# Reading a nanobody interface on a bacterial toxin

A glutamate on one strand of our target, a bacterial toxin, offers a binder both a negative charge and a backbone to hydrogen-bond with. Nonpolar side chains and more glutamates lie around it.

Target: MAVKILDSAKKHGIHEKDIIYVIEHAIEVIEIAENPQKLLYIGFDRSLRTLEVITVLKSNEEEIVIHAMKATKKVIKILKELQNG

Starting nanobody: QVQLVESGGGLVQAGGTLKLSCAASGSISDFTTLAWYRQAPGKQRELVASIIRQVFIRYADSVKGRFTISKDNAENTLYLRMNSLKPEDTAVYYCKAIRLREGEYYAYWGQGTQVTVSS

That glutamate is toxin E31. Numbering runs sequentially along each chain, not by an antibody scheme. Every structure here, and every gain, loss or tie, is computed rather than measured. Each mutant is built on the best design so far, the current lead, and compared with it.

## 1. R53S/I98D

Q: Binder R53 in CDR2 forms salt bridges with toxin E31 and E34, and I98 in CDR3 rests on toxin L82. Should we expect R53S/I98D to boost binding?

A: No, expect a steep decline. No reliable pose emerges, perhaps because the mutant both loses salt bridges and brings a charge to a leucine.

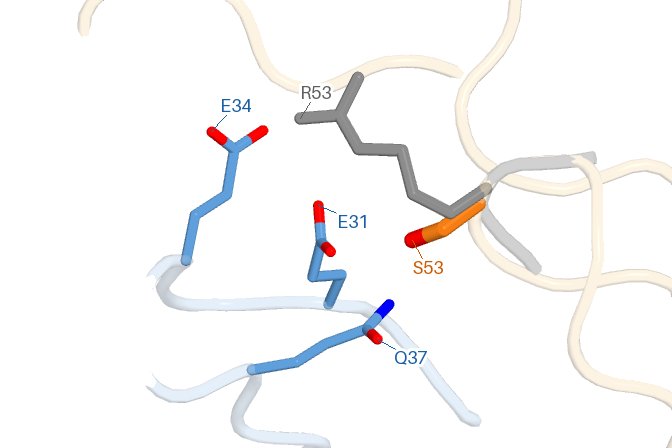
R53S, overlaid on the earlier pose near toxin E31, E34 and Q37, with the old side chain gray, the new orange and the target blue. Here and below, any dashes link polar atoms that lie close in one sampled model; the text follows the consensus of the predictions, so the two can differ.

## 2. F56Y/Y105V

Q: Binder F56 in CDR2 touches toxin M1, L39 and L57; Y105 in CDR3 touches toxin I30 and hydrogen-bonds to E31's backbone. Would dropping F56Y/Y105V mean missing a better binder?

A: No, predicted binding falls sharply. The complex is uncertain, though valine plainly lacks tyrosine's reach and hydroxyl.

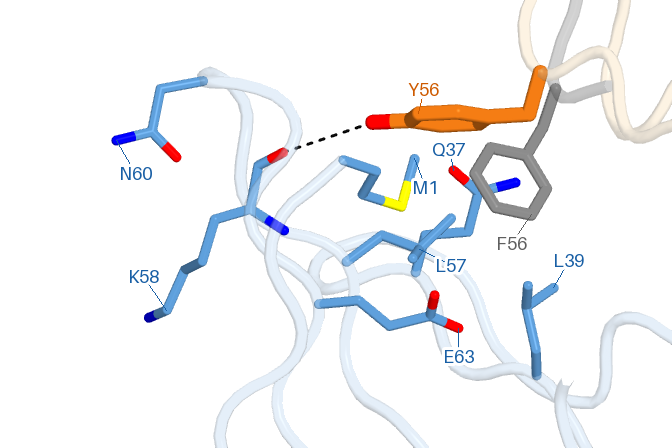
F56Y near toxin M1, L39 and L57.

## 3. F56L/Y105D

Q: Does F56L/Y105D, replacing those same rings at toxin L57 and I30, strengthen, weaken or preserve binding?

A: It greatly weakens it, by this estimate, leaving no dependable pose. Aspartate may be unwelcome beside toxin I30 and the acidic E31.

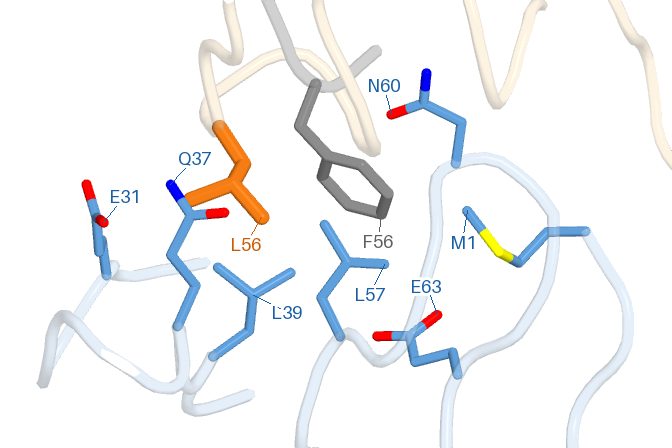
F56L near toxin M1, L39 and L57.

## 4. R53Y/F56E/Y105I

Q: Does R53Y/F56E/Y105I, changing the binder's contacts with toxin E34, L57 and I30, compromise recognition?

A: Yes, severely, in the prediction. The binder cannot be placed with confidence, and its shift toward negative charge may suit this acidic surface poorly.

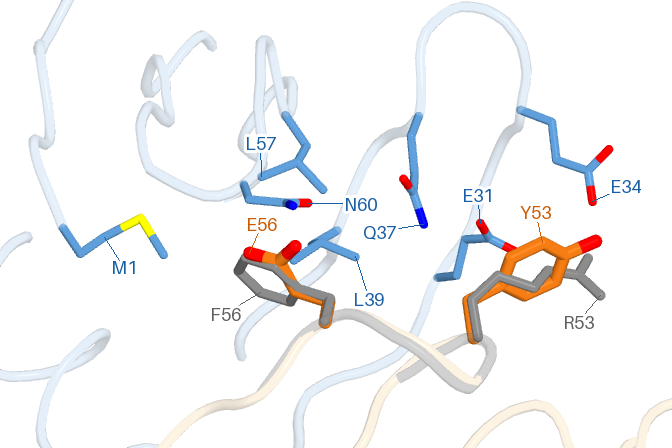
R53Y/F56E, overlaid on the earlier pose near toxin E31, E34 and L57.

## 5. K96R/I98N/Y105S

Q: Binder K96 in CDR3 pairs with toxin E28 and hydrogen-bonds to L82's backbone; I98 and Y105 touch toxin L82 and I30. Does binding survive K96R/I98N/Y105S intact?

A: No, it is predicted to weaken drastically, with no settled pose. Arginine keeps the charge, but the other mutations give up nonpolar surface.

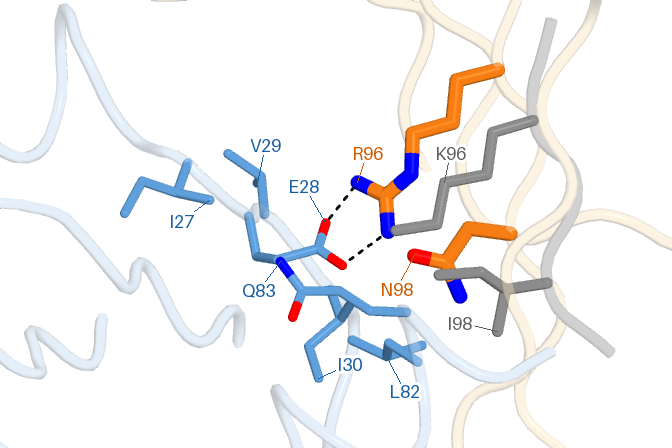
K96R/I98N near toxin E28, I30 and L82.

## 6. F56W/I98L

Q: Binder F56 and I98 lie against toxin L57 and L82, respectively. How does binding shift, if at all, with F56W/I98L?

A: Far downward in the model, which finds no convincing arrangement. Both residues stay nonpolar, so shape may matter at one position or both.

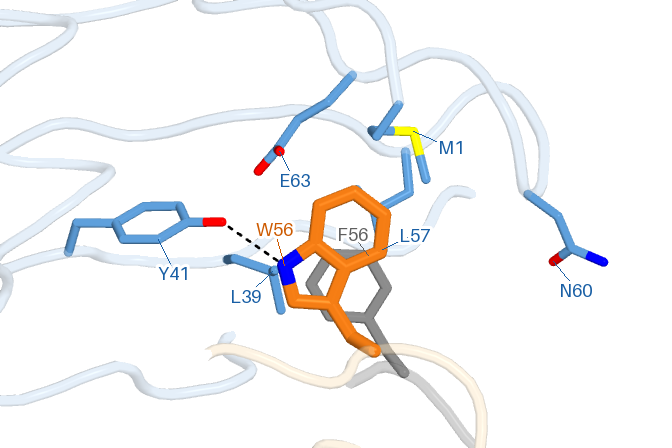
F56W near toxin M1, L39 and L57.

## 7. R53G/I98S/R99V

Q: Binder R53 pairs with toxin E31 and E34, I98 touches toxin L82, and R99 has no stable contact. Should we expect a boost from R53G/I98S/R99V?

A: No, expect a large decline. The pose is unresolved; lost positive charge and lost packing are both plausible causes.

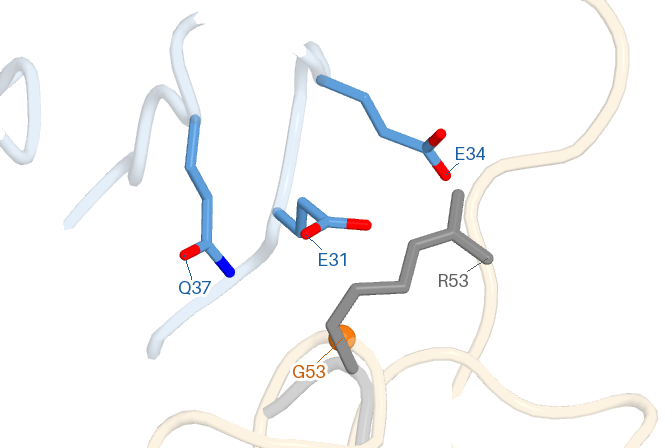
R53G near toxin E31, E34 and Q37.

## 8. I98R

Q: I98R alone changes the isoleucine resting on toxin L82. Would skipping it mean missing a better binder?

A: No, predicted binding declines. The binder adopts a different pose, with R98 against toxin E61 and hydrogen-bonded to its backbone. This suggests that the L82 patch suits isoleucine better than a long, charged chain.

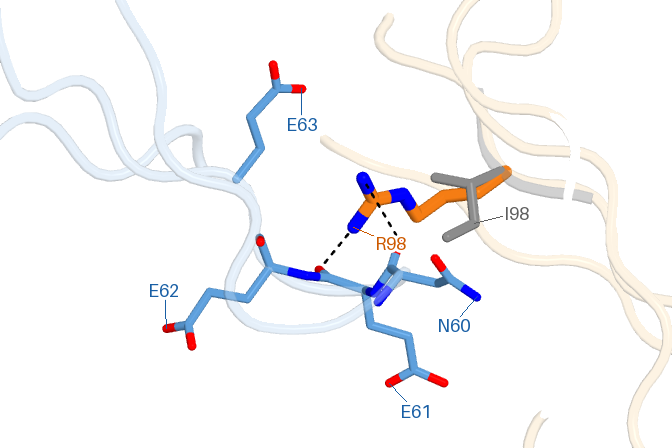
I98R near toxin N60, E61 and E63, with the old binder overlaid on the new pose.

## 9. R53I/F56R

Q: Binder R53 bridges toxin E31 and E34, while F56 covers toxin M1, L39 and L57. What is your estimate for R53I/F56R: stronger, weaker or unchanged?

A: Weaker, by this estimate. Binder R56 retains that packing and adds a salt bridge to toxin E63, but I53 only leans on E31. The new charge pair apparently fails to repay those lost.

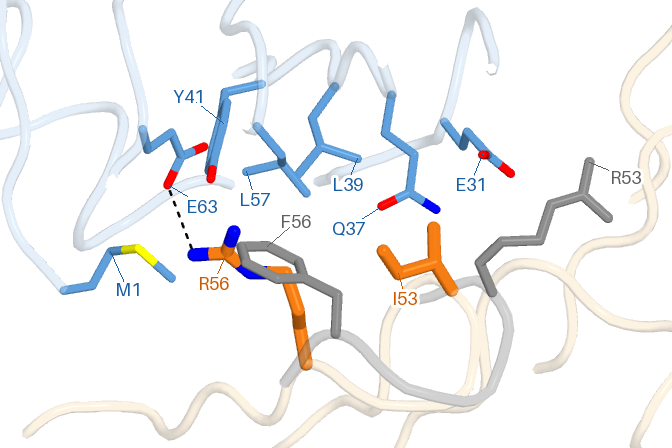
R53I/F56R near toxin E31, L57 and E63.

## 10. K96E/I98R

Q: Binder K96 pairs with toxin E28, and I98 touches toxin L82. Is recognition compromised by K96E/I98R?

A: Yes, heavily, as modelled, and no trustworthy pose remains. I98R alone costs less, so repulsion between binder E96 and toxin E28 probably adds damage.

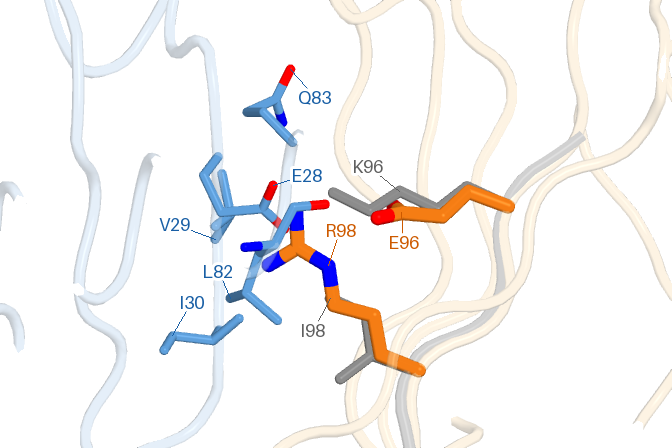
K96E/I98R, overlaid on the earlier pose near toxin E28 and L82.

## 11. F56N/R58I

Q: Binder F56 touches toxin M1, L39 and L57; R58 touches M1, hydrogen-bonds to toxin Y41 and pairs with E63. Does binding come through F56N/R58I intact?

A: Yes, predicted binding is about level, and the current lead stays. Binder N56 touches toxin L57 and hydrogen-bonds to Q37, while I58 meets toxin V29. These contacts may offset the losses.

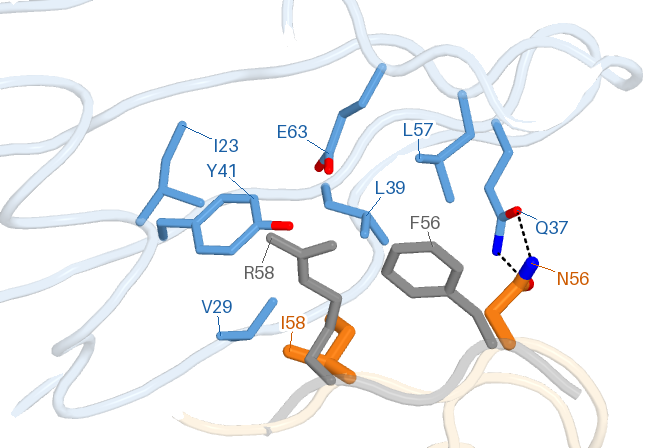
F56N/R58I near toxin V29, Q37 and L57.

## 12. I52F

Q: Binder I52 in CDR2 sits against toxin V29 and L39. Which way, if any, does I52F shift binding?

A: Upward, in the prediction, making this the current lead. The ring additionally reaches toxin I30 and E31, probably filling the space better. Binder T33 and R53 gain hydrogen bonds with E31, although Y105 loses its own.

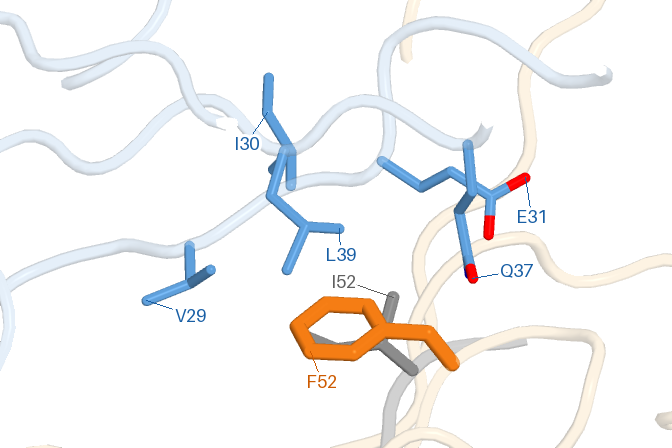
I52F near toxin V29, I30, E31 and L39.

## 13. T33S/V55S/A107P

Q: Binder T33 in CDR1 hydrogen-bonds to toxin E31's backbone, V55 has no lasting contact, and A107 in CDR3 touches toxin L82. Should we expect T33S/V55S/A107P to help?

A: Yes, a boost is predicted, and all three carry forward. Binder P107 still touches L82, S33 only grazes toxin V29, S55 stays free, and Y105 regains its bond to E31. The contacts do not explain the gain, though proline might stiffen the loop.

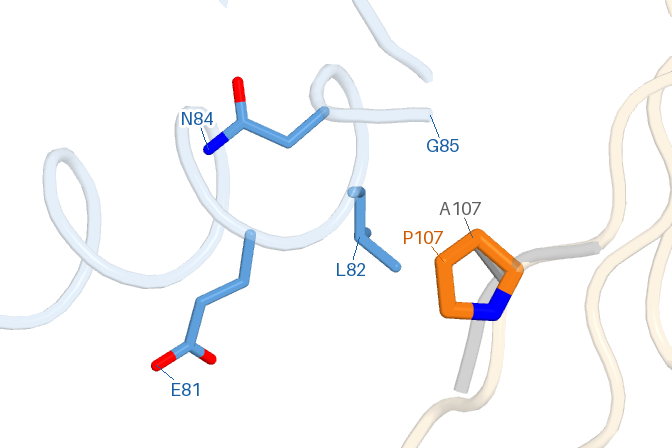
A107P near toxin E81, L82 and N84.

## 14. R53G/Q54K/F56P

Q: Binder R53 engages toxin E31, E34 and Q37, Q54 brushes the last two, and F56 touches toxin M1 and L57. Would discarding R53G/Q54K/F56P cost us a better binder?

A: No, computed binding drops steeply. Binder G53 scarcely reaches E31, and K54 and P56 hold no contact. Losing much of CDR2's grip is the likely cause.

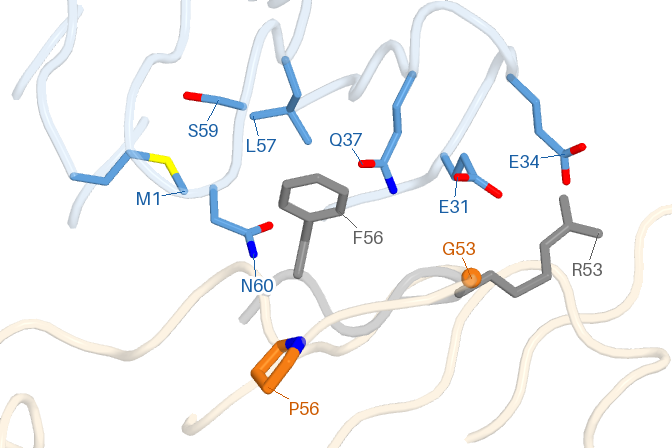
R53G/F56P near toxin E31, E34 and L57.

## 15. T32S/F52I

Q: Binder T32 grazes toxin E31, and F52 covers toxin V29, I30 and L39. Would you estimate that T32S/F52I strengthens, weakens or preserves binding?

A: It weakens it, by this estimate. Binder S32 makes no steady contact, and I52 no longer reaches toxin I30. This mirrors mutant 12, pointing to the missing ring.

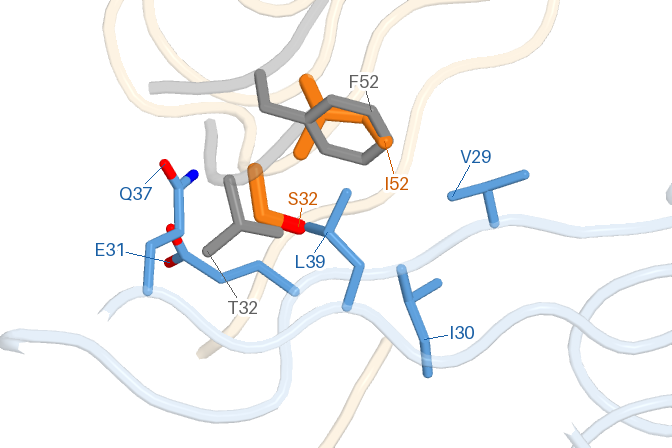
T32S/F52I near toxin V29, I30 and E31.

## 16. R53H/Y59F/P107Y

Q: Binder R53 pairs with toxin E31 and E34, Y59 brushes toxin E24, and P107 touches toxin L82. Does R53H/Y59F/P107Y compromise recognition?

A: Yes, a large loss is predicted, with no credible pose. Mostly neutral histidine may replace arginine poorly, and tyrosine could crowd L82.

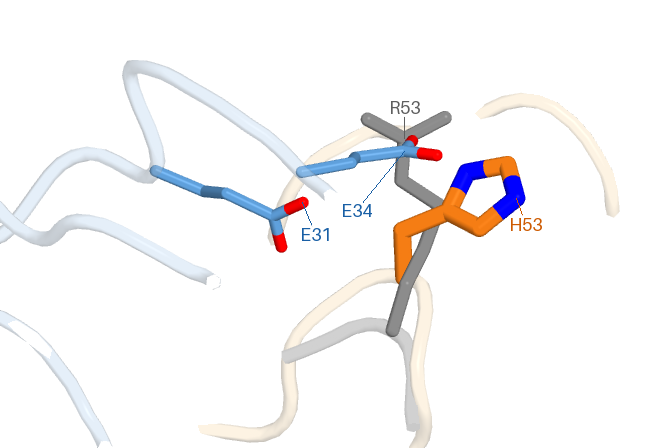
R53H near toxin E31 and E34.

## 17. F52I/Y105S/P107M

Q: Binder F52 and Y105 share toxin I30, and P107 meets toxin L82. Does binding survive F52I/Y105S/P107M?

A: No, modelled binding weakens greatly and the pose is uncertain. Removing both rings may leave I30 uncovered, though methionine could also contribute.

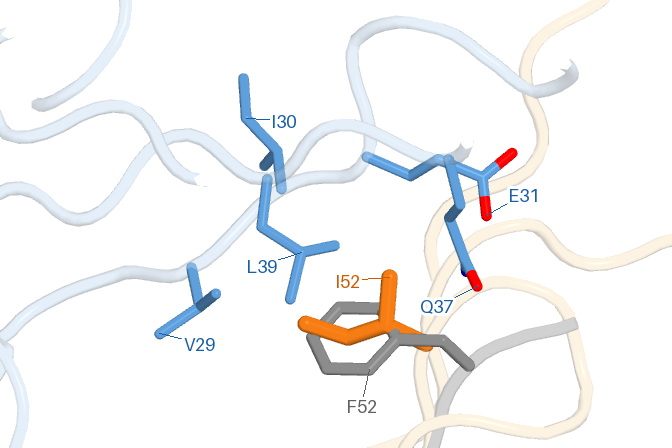
F52I, overlaid on the earlier pose near toxin V29, I30 and L39.

## 18. I57T/E102D

Q: Neither binder I57 in CDR2 nor E102 in CDR3 keeps a contact with the toxin. How does I57T/E102D shift binding, if at all?

A: Upward, by computation, and both mutations are kept. The backbone of binder T57 hydrogen-bonds to toxin N60, while D102 remains unengaged. Binder S33 and F52 gain contacts with toxin E31, as Y105 loses its bond there. The interface may be settling better, but neither mutation is tested alone.

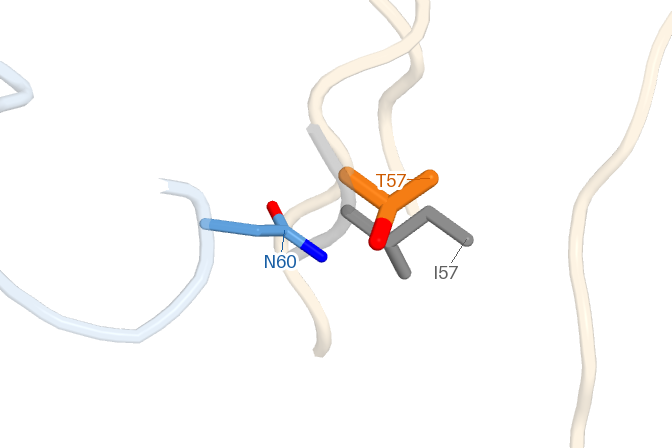
I57T near toxin N60.

## What the toxin wants

Mutant 18 is the best design overall. It carries T33S/I52F/V55S/I57T/E102D/A107P and is predicted to bind far better than the start, with a confidently modelled interface.

Final nanobody: QVQLVESGGGLVQAGGTLKLSCAASGSISDFTSLAWYRQAPGKQRELVASIFRQSFTRYADSVKGRFTISKDNAENTLYLRMNSLKPEDTAVYYCKAIRLRDGEYYPYWGQGTQVTVSS

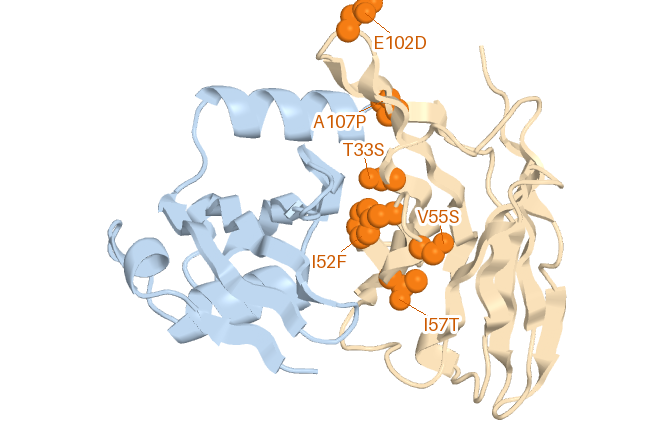
The final complex, with the toxin pale blue, the binder pale orange and the changed side chains as orange spheres.

The predictions favor an aromatic ring at binder position 52, over toxin V29, I30, E31 and L39; this is the only gain traced to a single mutation. They favor positive charges at binder 53, facing toxin E31 and E34, and at 96, facing toxin E28. Toxin L82 seems to suit compact nonpolar partners, binder I98 and P107, while toxin I30 also takes the ring of binder Y105.

Binder F56, T57 and R58 engage the toxin around L57, N60 and E63, although 56 and 58 tolerate one joint replacement. Framework residues Y37, L47 and W109, never varied, complete the hold around toxin I27, E28 and Q83.

The predictions argue against arginine at binder 98, an acid at 96, and giving up R53 or Y105. Those last two are only ever changed alongside other residues, so their individual importance remains an inference.